User: The target is the ribosomal processing cysteine protease Prp from Clostridia: MINAEFFSLPTGELIGYRIKGHSDMAESGQDILCAFVSSAAILTANTISEVIKAKADIYDDDGEVYVMIKRSDAVLCKDILEGLKLHLINTEEMYPNNLTVNYTEV

The starting binder is a nanobody: QVQLVESGGGLVQAGGSLRLSCAASGFTDRILMYYWYRQAPGKEREWVAAINRKGTFTEYADSVKGRFTISRDNAKNTVYLQMNSLKPEDTAVYYCYVLGRSSYWGQGTQVTVSA

Structure prediction before any mutation:
Amino acid sequence: MINAEFFSLPTGELIGYRIKGHSDMAESGQDILCAFVSSAAILTANTISEVIKAKADIYDDDGEVYVMIKRSDAVLCKDILEGLKLHLINTEEMYPNNLTVNYTEV
Amino acid sequence: QVQLVESGGGLVQAGGSLRLSCAASGFTDRILMYYWYRQAPGKEREWVAAINRKGTFTEYADSVKGRFTISRDNAKNTVYLQMNSLKPEDTAVYYCYVLGRSSYWGQGTQVTVSA
Repeated sequence: MINAEFFSLPTGELIGYRIKGHSDMAESGQDILCAFVSSAAILTANTISEVIKAKADIYDDDGEVYVMIKRSDAVLCKDILEGLKLHLINTEEMYPNNLTVNYTEV
Repeated sequence: QVQLVESGGGLVQAGGSLRLSCAASGFTDRILMYYWYRQAPGKEREWVAAINRKGTFTEYADSVKGRFTISRDNAKNTVYLQMNSLKPEDTAVYYCYVLGRSSYWGQGTQVTVSA
């Protein structure tokens, strides 16, 4: 099970995400899904840090990608985060038993 | 069991200082962020400050910037809020909130600032 969690402000504005999980015993479909989700998560993190240059706390280790953007820079990342959210919601519809998308207000 | 215990609240005159503490115990996974929130009577809870696990990422609400400092003691698993130049508008219950594997709230500590 892959868990995608988006962090939001009380206004609904997104400011980050955490994507983690995999099976210790990989099935062919699960391996492809993990790669698909990981690629999107890492592309988003690199765009935030290296292209947009928003101030953020970013980790990519141990099967987890985590991004938390400073609230002052959240507006710079609105579109890329909404894009990742849309992408993962569509993926969840295709793989409802293998990916979940959840939200945590901060 | 995960527990967050806030302390250091009390009554103080305007212009004074207080230091809040939040002791975290029972965590088995990586803590990502520590937050302070506050809630005044009849108001919605509002974010005050944030610090990441390593102490390299700090952020403050505009209303407290320059007056409050969030910090963390790595050895004690404790986060602090140093509150200086306190105003009556800072009167609230202050809550520790920790983002780890799940999100956890403390019980709150009352801060009252008299004119």

Where does it sit?

Reply: Every structure and outcome here comes from a model's prediction, not from measurement. Numbering runs sequentially along each chain, with no antibody scheme.

The site is largely made of strands. The binder's CDR1 reaches target Arg18, Asp61, Asp62 and Tyr66, while CDR2 lies against target Ala56, Asp57 and Lys70 through Ser72. CDR3 meets target Phe7 and Arg18. Binder Tyr35, Tyr37 and Tyr97 gather around the target's terminal Val106, and framework Trp47 rests on target Arg71.

User: What happens with binder Phe57 to Tyr and Arg101 to Gly?

Reply: The pair ranks far worse than the start. Phe57 in CDR2 originally lies against target Ala56, Asp57 and Lys70, while Arg101 in CDR3 only grazes target Arg18 and Lys20. The variant cannot be placed reliably, so neither change can be singled out.

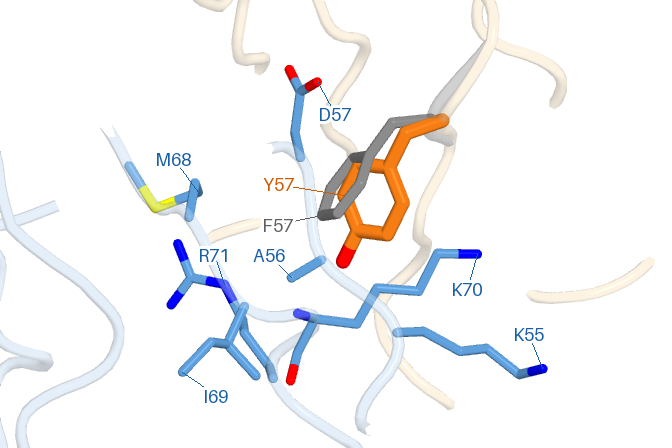
Phe57 to Tyr, overlaid on the earlier pose near target Ala56, Asp57 and Lys70, with the old side chain gray, the new orange and the target blue. Here and below, any dashes link polar atoms that lie close in one sampled model; the text goes by what most predictions agree on, which may be fewer bonds.

User: And Leu32 to His with Glu59 to Tyr?

Reply: This underperforms badly in silico, with no dependable pose. Leu32 in CDR1 normally touches target Arg18 and Tyr66. Glu59 in CDR2 leans on target Lys70 and Arg71 and hydrogen bonds to the backbone of Arg71 and Ser72. An acid plausibly suits that basic patch better than a ring does.

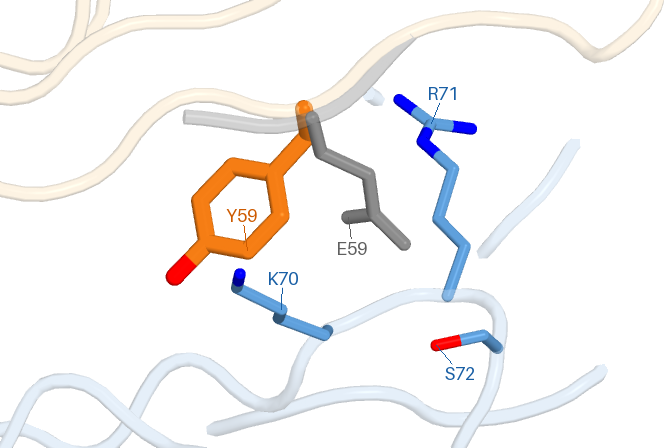
Glu59 to Tyr, overlaid on the earlier pose beside target Lys70, Arg71 and Ser72.

User: How about Leu32 to Phe and Asn52 to Ile?

Reply: They come out far behind in the prediction. Isoleucine cannot reproduce the side-chain hydrogen bonding of Asn52, the CDR2 partner of target Asp57, and phenylalanine may crowd target Arg18 and Tyr66. Without a trustworthy pose, both explanations are inferences.

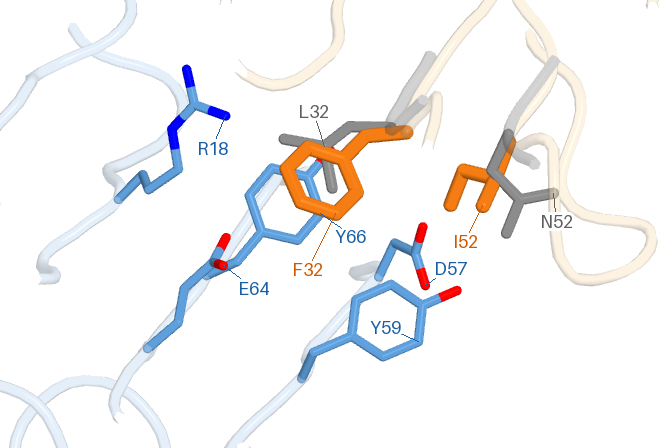
Leu32 to Phe and Asn52 to Ile, overlaid on the earlier pose near target Arg18, Asp57 and Tyr66.

User: What of Phe57 to Arg with Glu59 to Tyr?

Reply: That is predicted to be severely damaging, and no clear binding arrangement emerges. Both original residues contact target Lys70. Adding a positive charge and removing a negative one beside that lysine could be unfavorable.

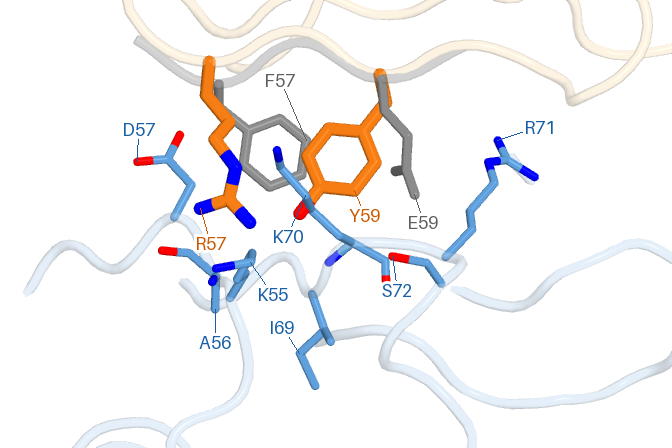
Phe57 to Arg and Glu59 to Tyr, overlaid on the earlier pose near target Asp57, Lys70 and Arg71.

User: Suppose the changes are Tyr35 to Phe and Phe57 to Tyr.

Reply: The design ranks far worse. In CDR1, Phe35 leaves target Val106 and only brushes Met68 and Arg71, while binder Tyr97 loses its hydrogen bond to the target's Glu105 backbone. Binder Tyr57 keeps the old packing and bonds to the backbone of target Lys70, and binder Met33 reaches target Asp57. These gains apparently do not compensate.

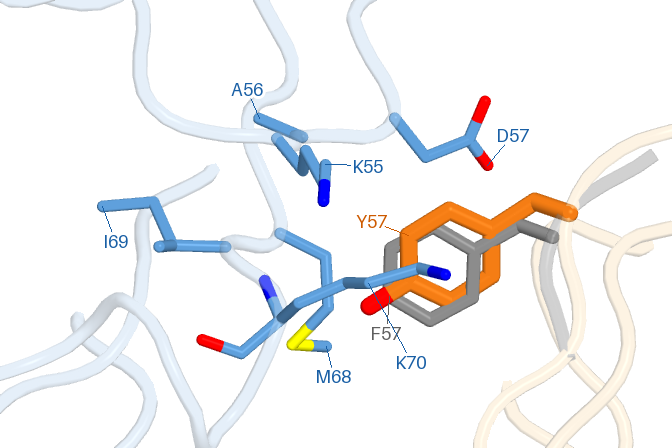
Phe57 to Tyr beside target Ala56, Asp57 and Lys70.

User: How do Tyr35 to Ser and Leu99 to Phe fare?

Reply: They fall well behind the start in the prediction. In CDR3, Phe99 keeps leucine's contact with target Phe7 and adds Arg18 and Tyr66. However, little Ser35 no longer reaches target Val106, binder Leu32 comes off target Arg18, and binder Tyr97 again loses its hydrogen bond. The larger ring may partly displace a neighbor.

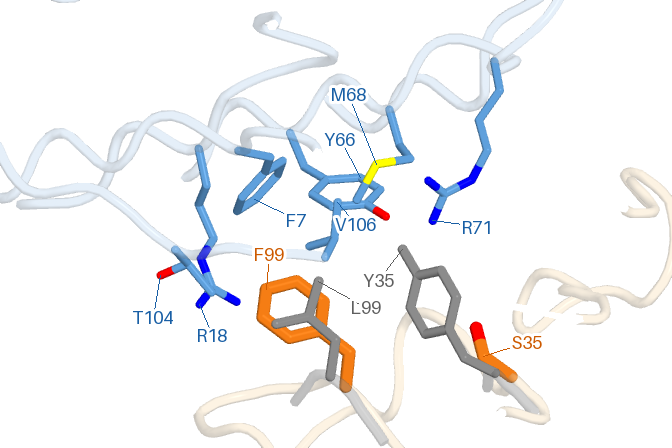
Leu99 to Phe and Tyr35 to Ser, with target Phe7, Arg18, Tyr66 and Val106.

User: And Leu32 to Lys with Tyr35 to Pro?

Reply: This trial underperforms heavily in silico and yields no credible pose, so the start remains the incumbent. Lysine would bring positive charge toward target Arg18, while proline removes the ring against target Val106 and may distort the binder's strand.

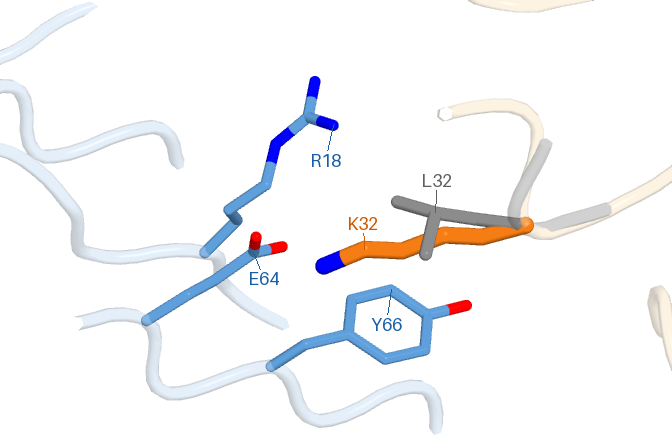
Leu32 to Lys, overlaid on the earlier pose near target Arg18, Glu64 and Tyr66.

User: What about Lys54 to Glu and Gly100 to Ser?

Reply: This pair ranks better and becomes the incumbent. Lys54 in CDR2 has no lasting target contact, whereas Glu54 sits near the similarly charged target Asp57. In CDR3, Ser100 keeps glycine's backbone hydrogen bond to target Arg18. The contacts do not explain the gain.

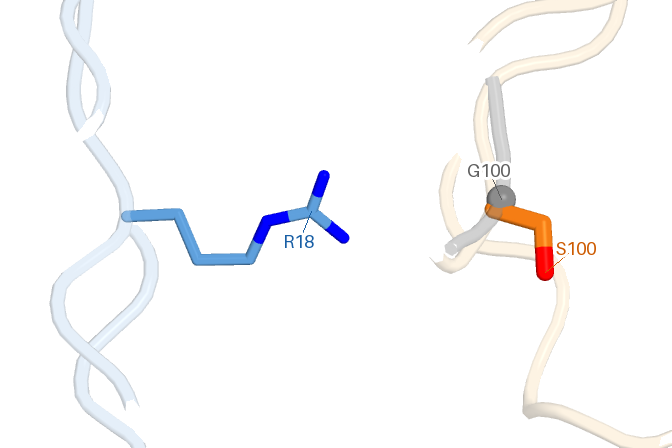
Gly100 to Ser beside target Arg18.

User: From there, what do Thr56 to Asp and Arg101 to Gly do?

Reply: They come out ahead in the prediction, and both are carried forward alongside Glu54 and Ser100. Binder Arg101 by now bonds through its backbone to target Arg18, but lies near the positive target Lys20. Glycine keeps the bond and may relieve repulsion. In CDR2, Asp56 replaces a threonine with no stable contact and puts another acid near target Asp57, which is not obviously helpful. The credit belongs to the pair.

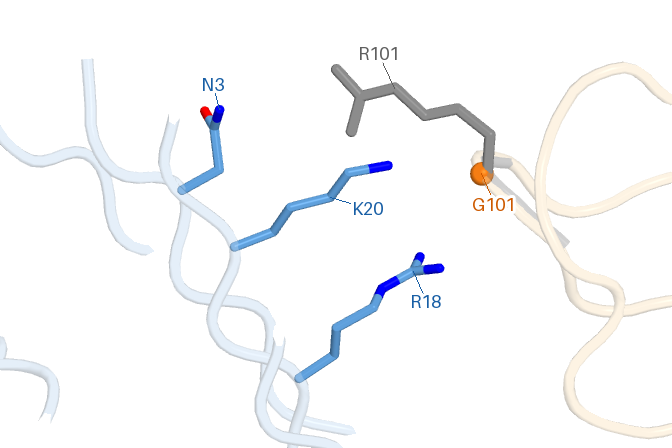
Arg101 to Gly near target Asn3, Arg18 and Lys20.

User: How about Leu32 to Met and Thr58 to Val?

Reply: They are predicted to be tolerated, with no real gain, so the incumbent stays. Met32 keeps target Tyr66 and trades Arg18 for Tyr59, and binder Phe57 picks up target Met68. CDR2 position 58 bonds to target Lys70 through its backbone, which probably explains why valine can stand in.

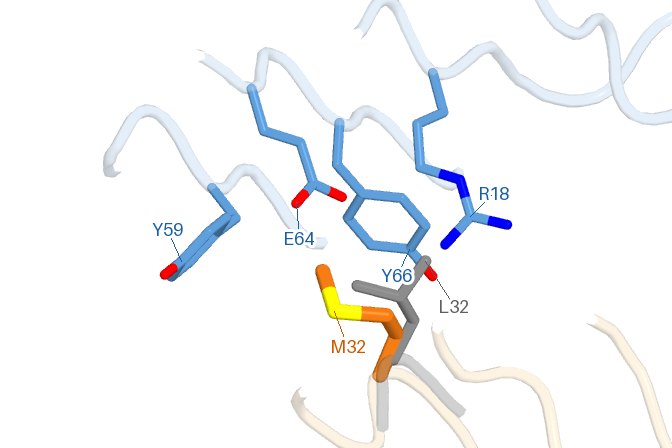
Leu32 to Met among target Arg18, Tyr59, Glu64 and Tyr66.

User: And Tyr35 to Asn with Asn52 to Asp?

Reply: The result ranks worse than the incumbent. Asn35 only skims target Arg71 and Val106. Asp52 replaces a hydrogen bond to target Asp57 with a like charge. Binder Arg53 now forms a salt bridge with that aspartate and touches target Tyr59, while binder Glu54 and Asp56 are no longer near the aspartate and Phe57 loses target Ala56. CDR2 seems to rearrange without making up the loss.

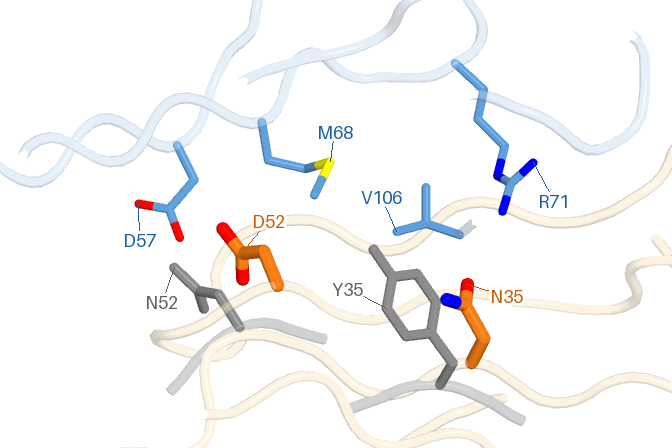
Tyr35 to Asn and Asn52 to Asp, with target Asp57, Met68, Arg71 and Val106.

User: What follows from Asp29 to Trp and Ser103 to Leu?

Reply: The variant ranks far worse and has no reliable pose. Asp29 in CDR1 makes no consistent contact, and Ser103 in CDR3 merely grazes target Thr104, so lost contacts do not account for it. Bulky hydrophobic residues might alter the loops.

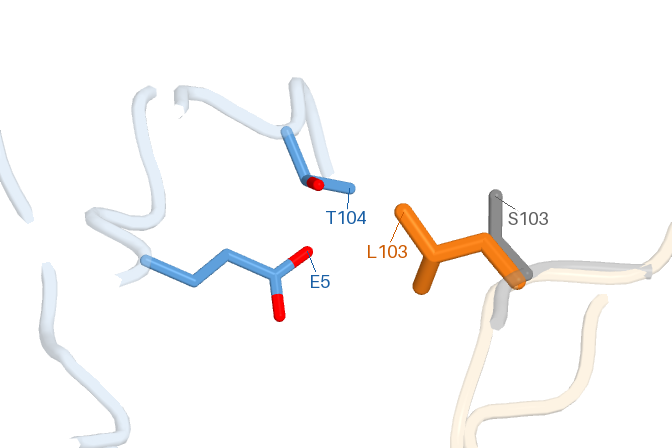
Ser103 to Leu, overlaid on the earlier pose near target Glu5 and Thr104.

User: What about Tyr97 to Val and Gly101 to Lys?

Reply: They come out about level in the prediction and are not kept. Val97 in CDR3 gives up both the bond to the target's Glu105 backbone and the contact with Val106, suggesting that these are dispensable here. Lys101 retains the backbone bond to target Arg18, so a positive side chain can be accommodated at this position.

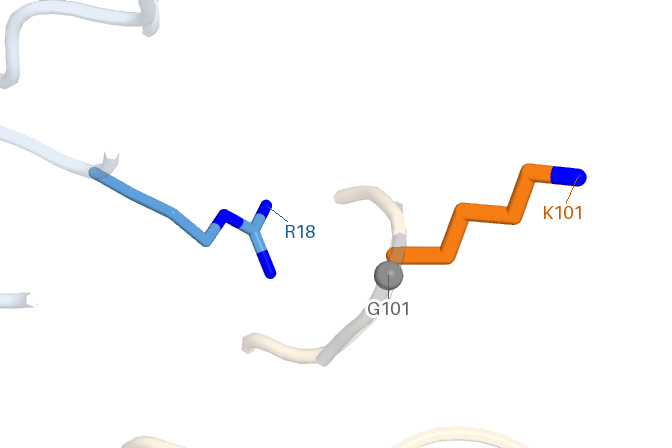
Gly101 to Lys beside target Arg18.

User: And Leu32 to Gln with Ser100 to Ile?

Reply: Together they are predicted to be very damaging, leaving the binder's placement uncertain. Both original residues meet target Arg18. Glutamine makes a hydrophobic contact polar, and branched isoleucine might disturb the backbone bond from position 100.

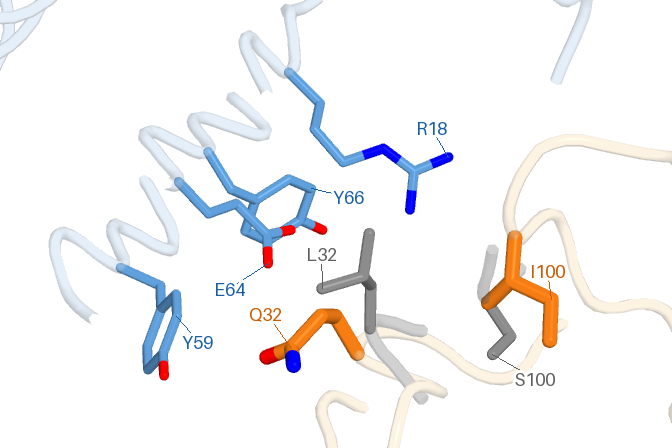
Leu32 to Gln and Ser100 to Ile, overlaid on the earlier pose near target Arg18 and Tyr66.

User: How do Asp29 to His and Arg30 to Pro compare?

Reply: These CDR1 changes underperform in silico. Arg30, initially salt-bridged to target Asp61 and Asp62, rests on target Tyr59 in the incumbent. Proline loses that contact, and His29 adds none. Binder Tyr37 also stops packing against target Val106, although binder Phe57 gains target Met68 and binder Asp56 is no longer near target Asp57. A stiffer loop may have effects across the interface.

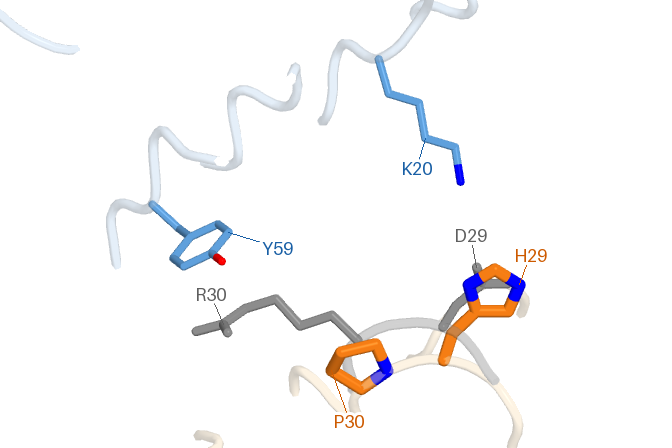
Arg30 to Pro and Asp29 to His, with target Lys20 and Tyr59.

User: What of Phe57 to Val and Leu99 to Thr?

Reply: They land far behind in the prediction, with no convincing pose. The incumbent's Phe57 spans target Ala56, Asp57, Ile69 and Lys70, and its Leu99 covers target Phe7. Shrinking both probably removes too much hydrophobic packing.

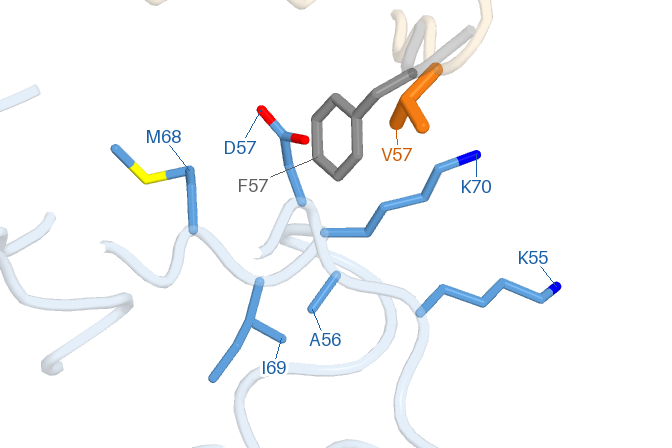
Phe57 to Val, overlaid on the earlier pose near target Ala56, Asp57, Ile69 and Lys70.

User: Suppose the trial is Leu32 to Ile with Tyr97 to Phe.

Reply: It ranks about the same, and the incumbent stands. Ile32 preserves the contacts with target Arg18 and Tyr66. Phe97 still touches target Val106 but lacks the hydroxyl that bonds to the Glu105 backbone, again suggesting that this bond is optional. Binder Met33 loses its contact with target Met68 at no evident cost.

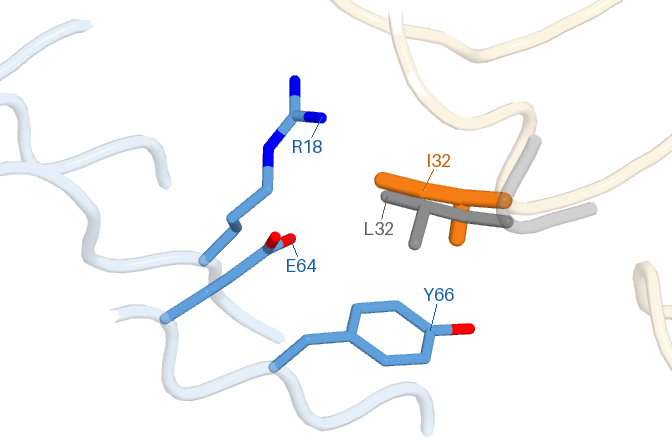
Leu32 to Ile beside target Arg18, Glu64 and Tyr66.

User: And Leu32 to Met with Asn52 to His?

Reply: This underperforms by a wide margin in silico, and the pose shifts. Met32 holds only target Tyr66. His52 presses against target Asp57 and Met68 without asparagine's hydrogen bond. Binder Phe57 loses target Ile69, and binder Glu54 and Asp56 move away from target Asp57. Since Met32 is tolerated in another pairing, histidine is the likelier cause.

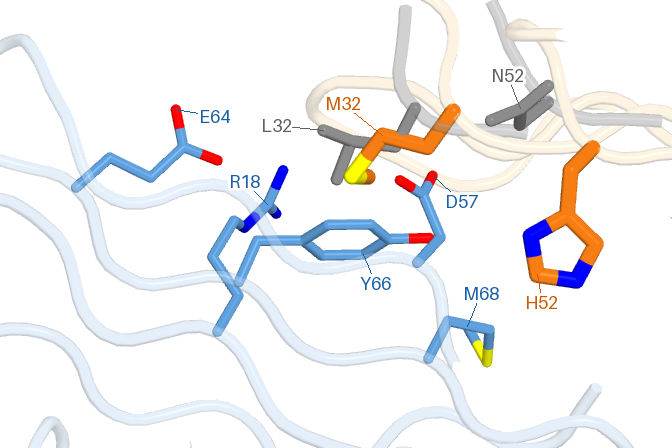
Leu32 to Met and Asn52 to His, with target Arg18, Asp57, Tyr66 and Met68.

User: What happens with Met33 to His and Tyr35 to Val?

Reply: These CDR1 changes rank far worse. His33 keeps methionine's contact with target Met68 and adds a hydrogen bond to target Tyr66, but Val35 falls short of target Val106. That fits the other replacements of Tyr35, though none is tested alone.

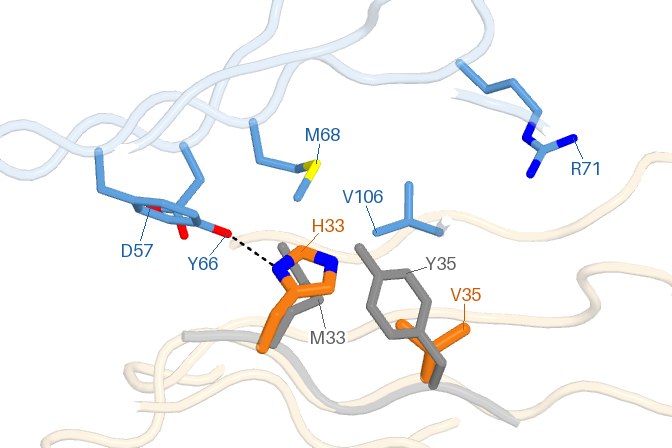
Met33 to His and Tyr35 to Val, with target Tyr66, Met68 and Val106.

User: Which design is best overall?

Reply: The incumbent, which carries Lys54 to Glu, Thr56 to Asp, Gly100 to Ser and Arg101 to Gly. It ranks far better than the start, and its interface is predicted with confidence.

Its sequence is: QVQLVESGGGLVQAGGSLRLSCAASGFTDRILMYYWYRQAPGKEREWVAAINREGDFTEYADSVKGRFTISRDNAKNTVYLQMNSLKPEDTAVYYCYVLSGSSYWGQGTQVTVSA

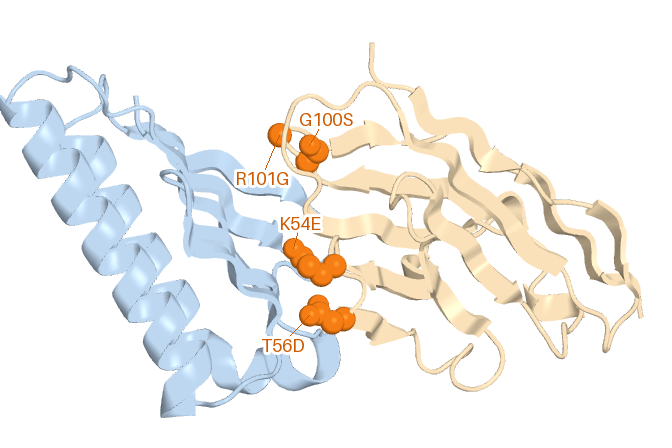
The final complex, with the target pale blue, the binder pale orange and the side chains that differ from the start as orange spheres.

User: So what does this target want from a binder?

Reply: The predictions favor keeping the central contacts while adjusting their surroundings, though paired changes make each positional preference an inference. On the binder, they favor Tyr35 against target Val106, Phe57 across the target's Ala56 and Lys70 patch, and Asn52 as a compact, neutral hydrogen-bond partner for target Asp57. They also favor acidic Glu59 by target Lys70 and Arg71, and aliphatic Leu99 on target Phe7. Framework Tyr37 and Trp47 make contacts but are untested.

Binder position 32 appears to suit a nonaromatic hydrophobic side chain against target Tyr66: leucine, isoleucine or methionine. Binder position 97 accepts phenylalanine or valine, and positions 58 and 101, which bond through their backbones, also have latitude. The best-ranked combination has acids at binder positions 54 and 56 and small residues at 100 and 101.

The predictions argue against replacing binder Tyr35, Asn52 or Phe57, even conservatively, and against polar or aromatic residues at 32. Proline at 30 and bulky hydrophobic residues at 29, 100 or 103 are suspect too. Several variants gain contacts and still rank worse, so an added contact is a poor reason to give up a central one.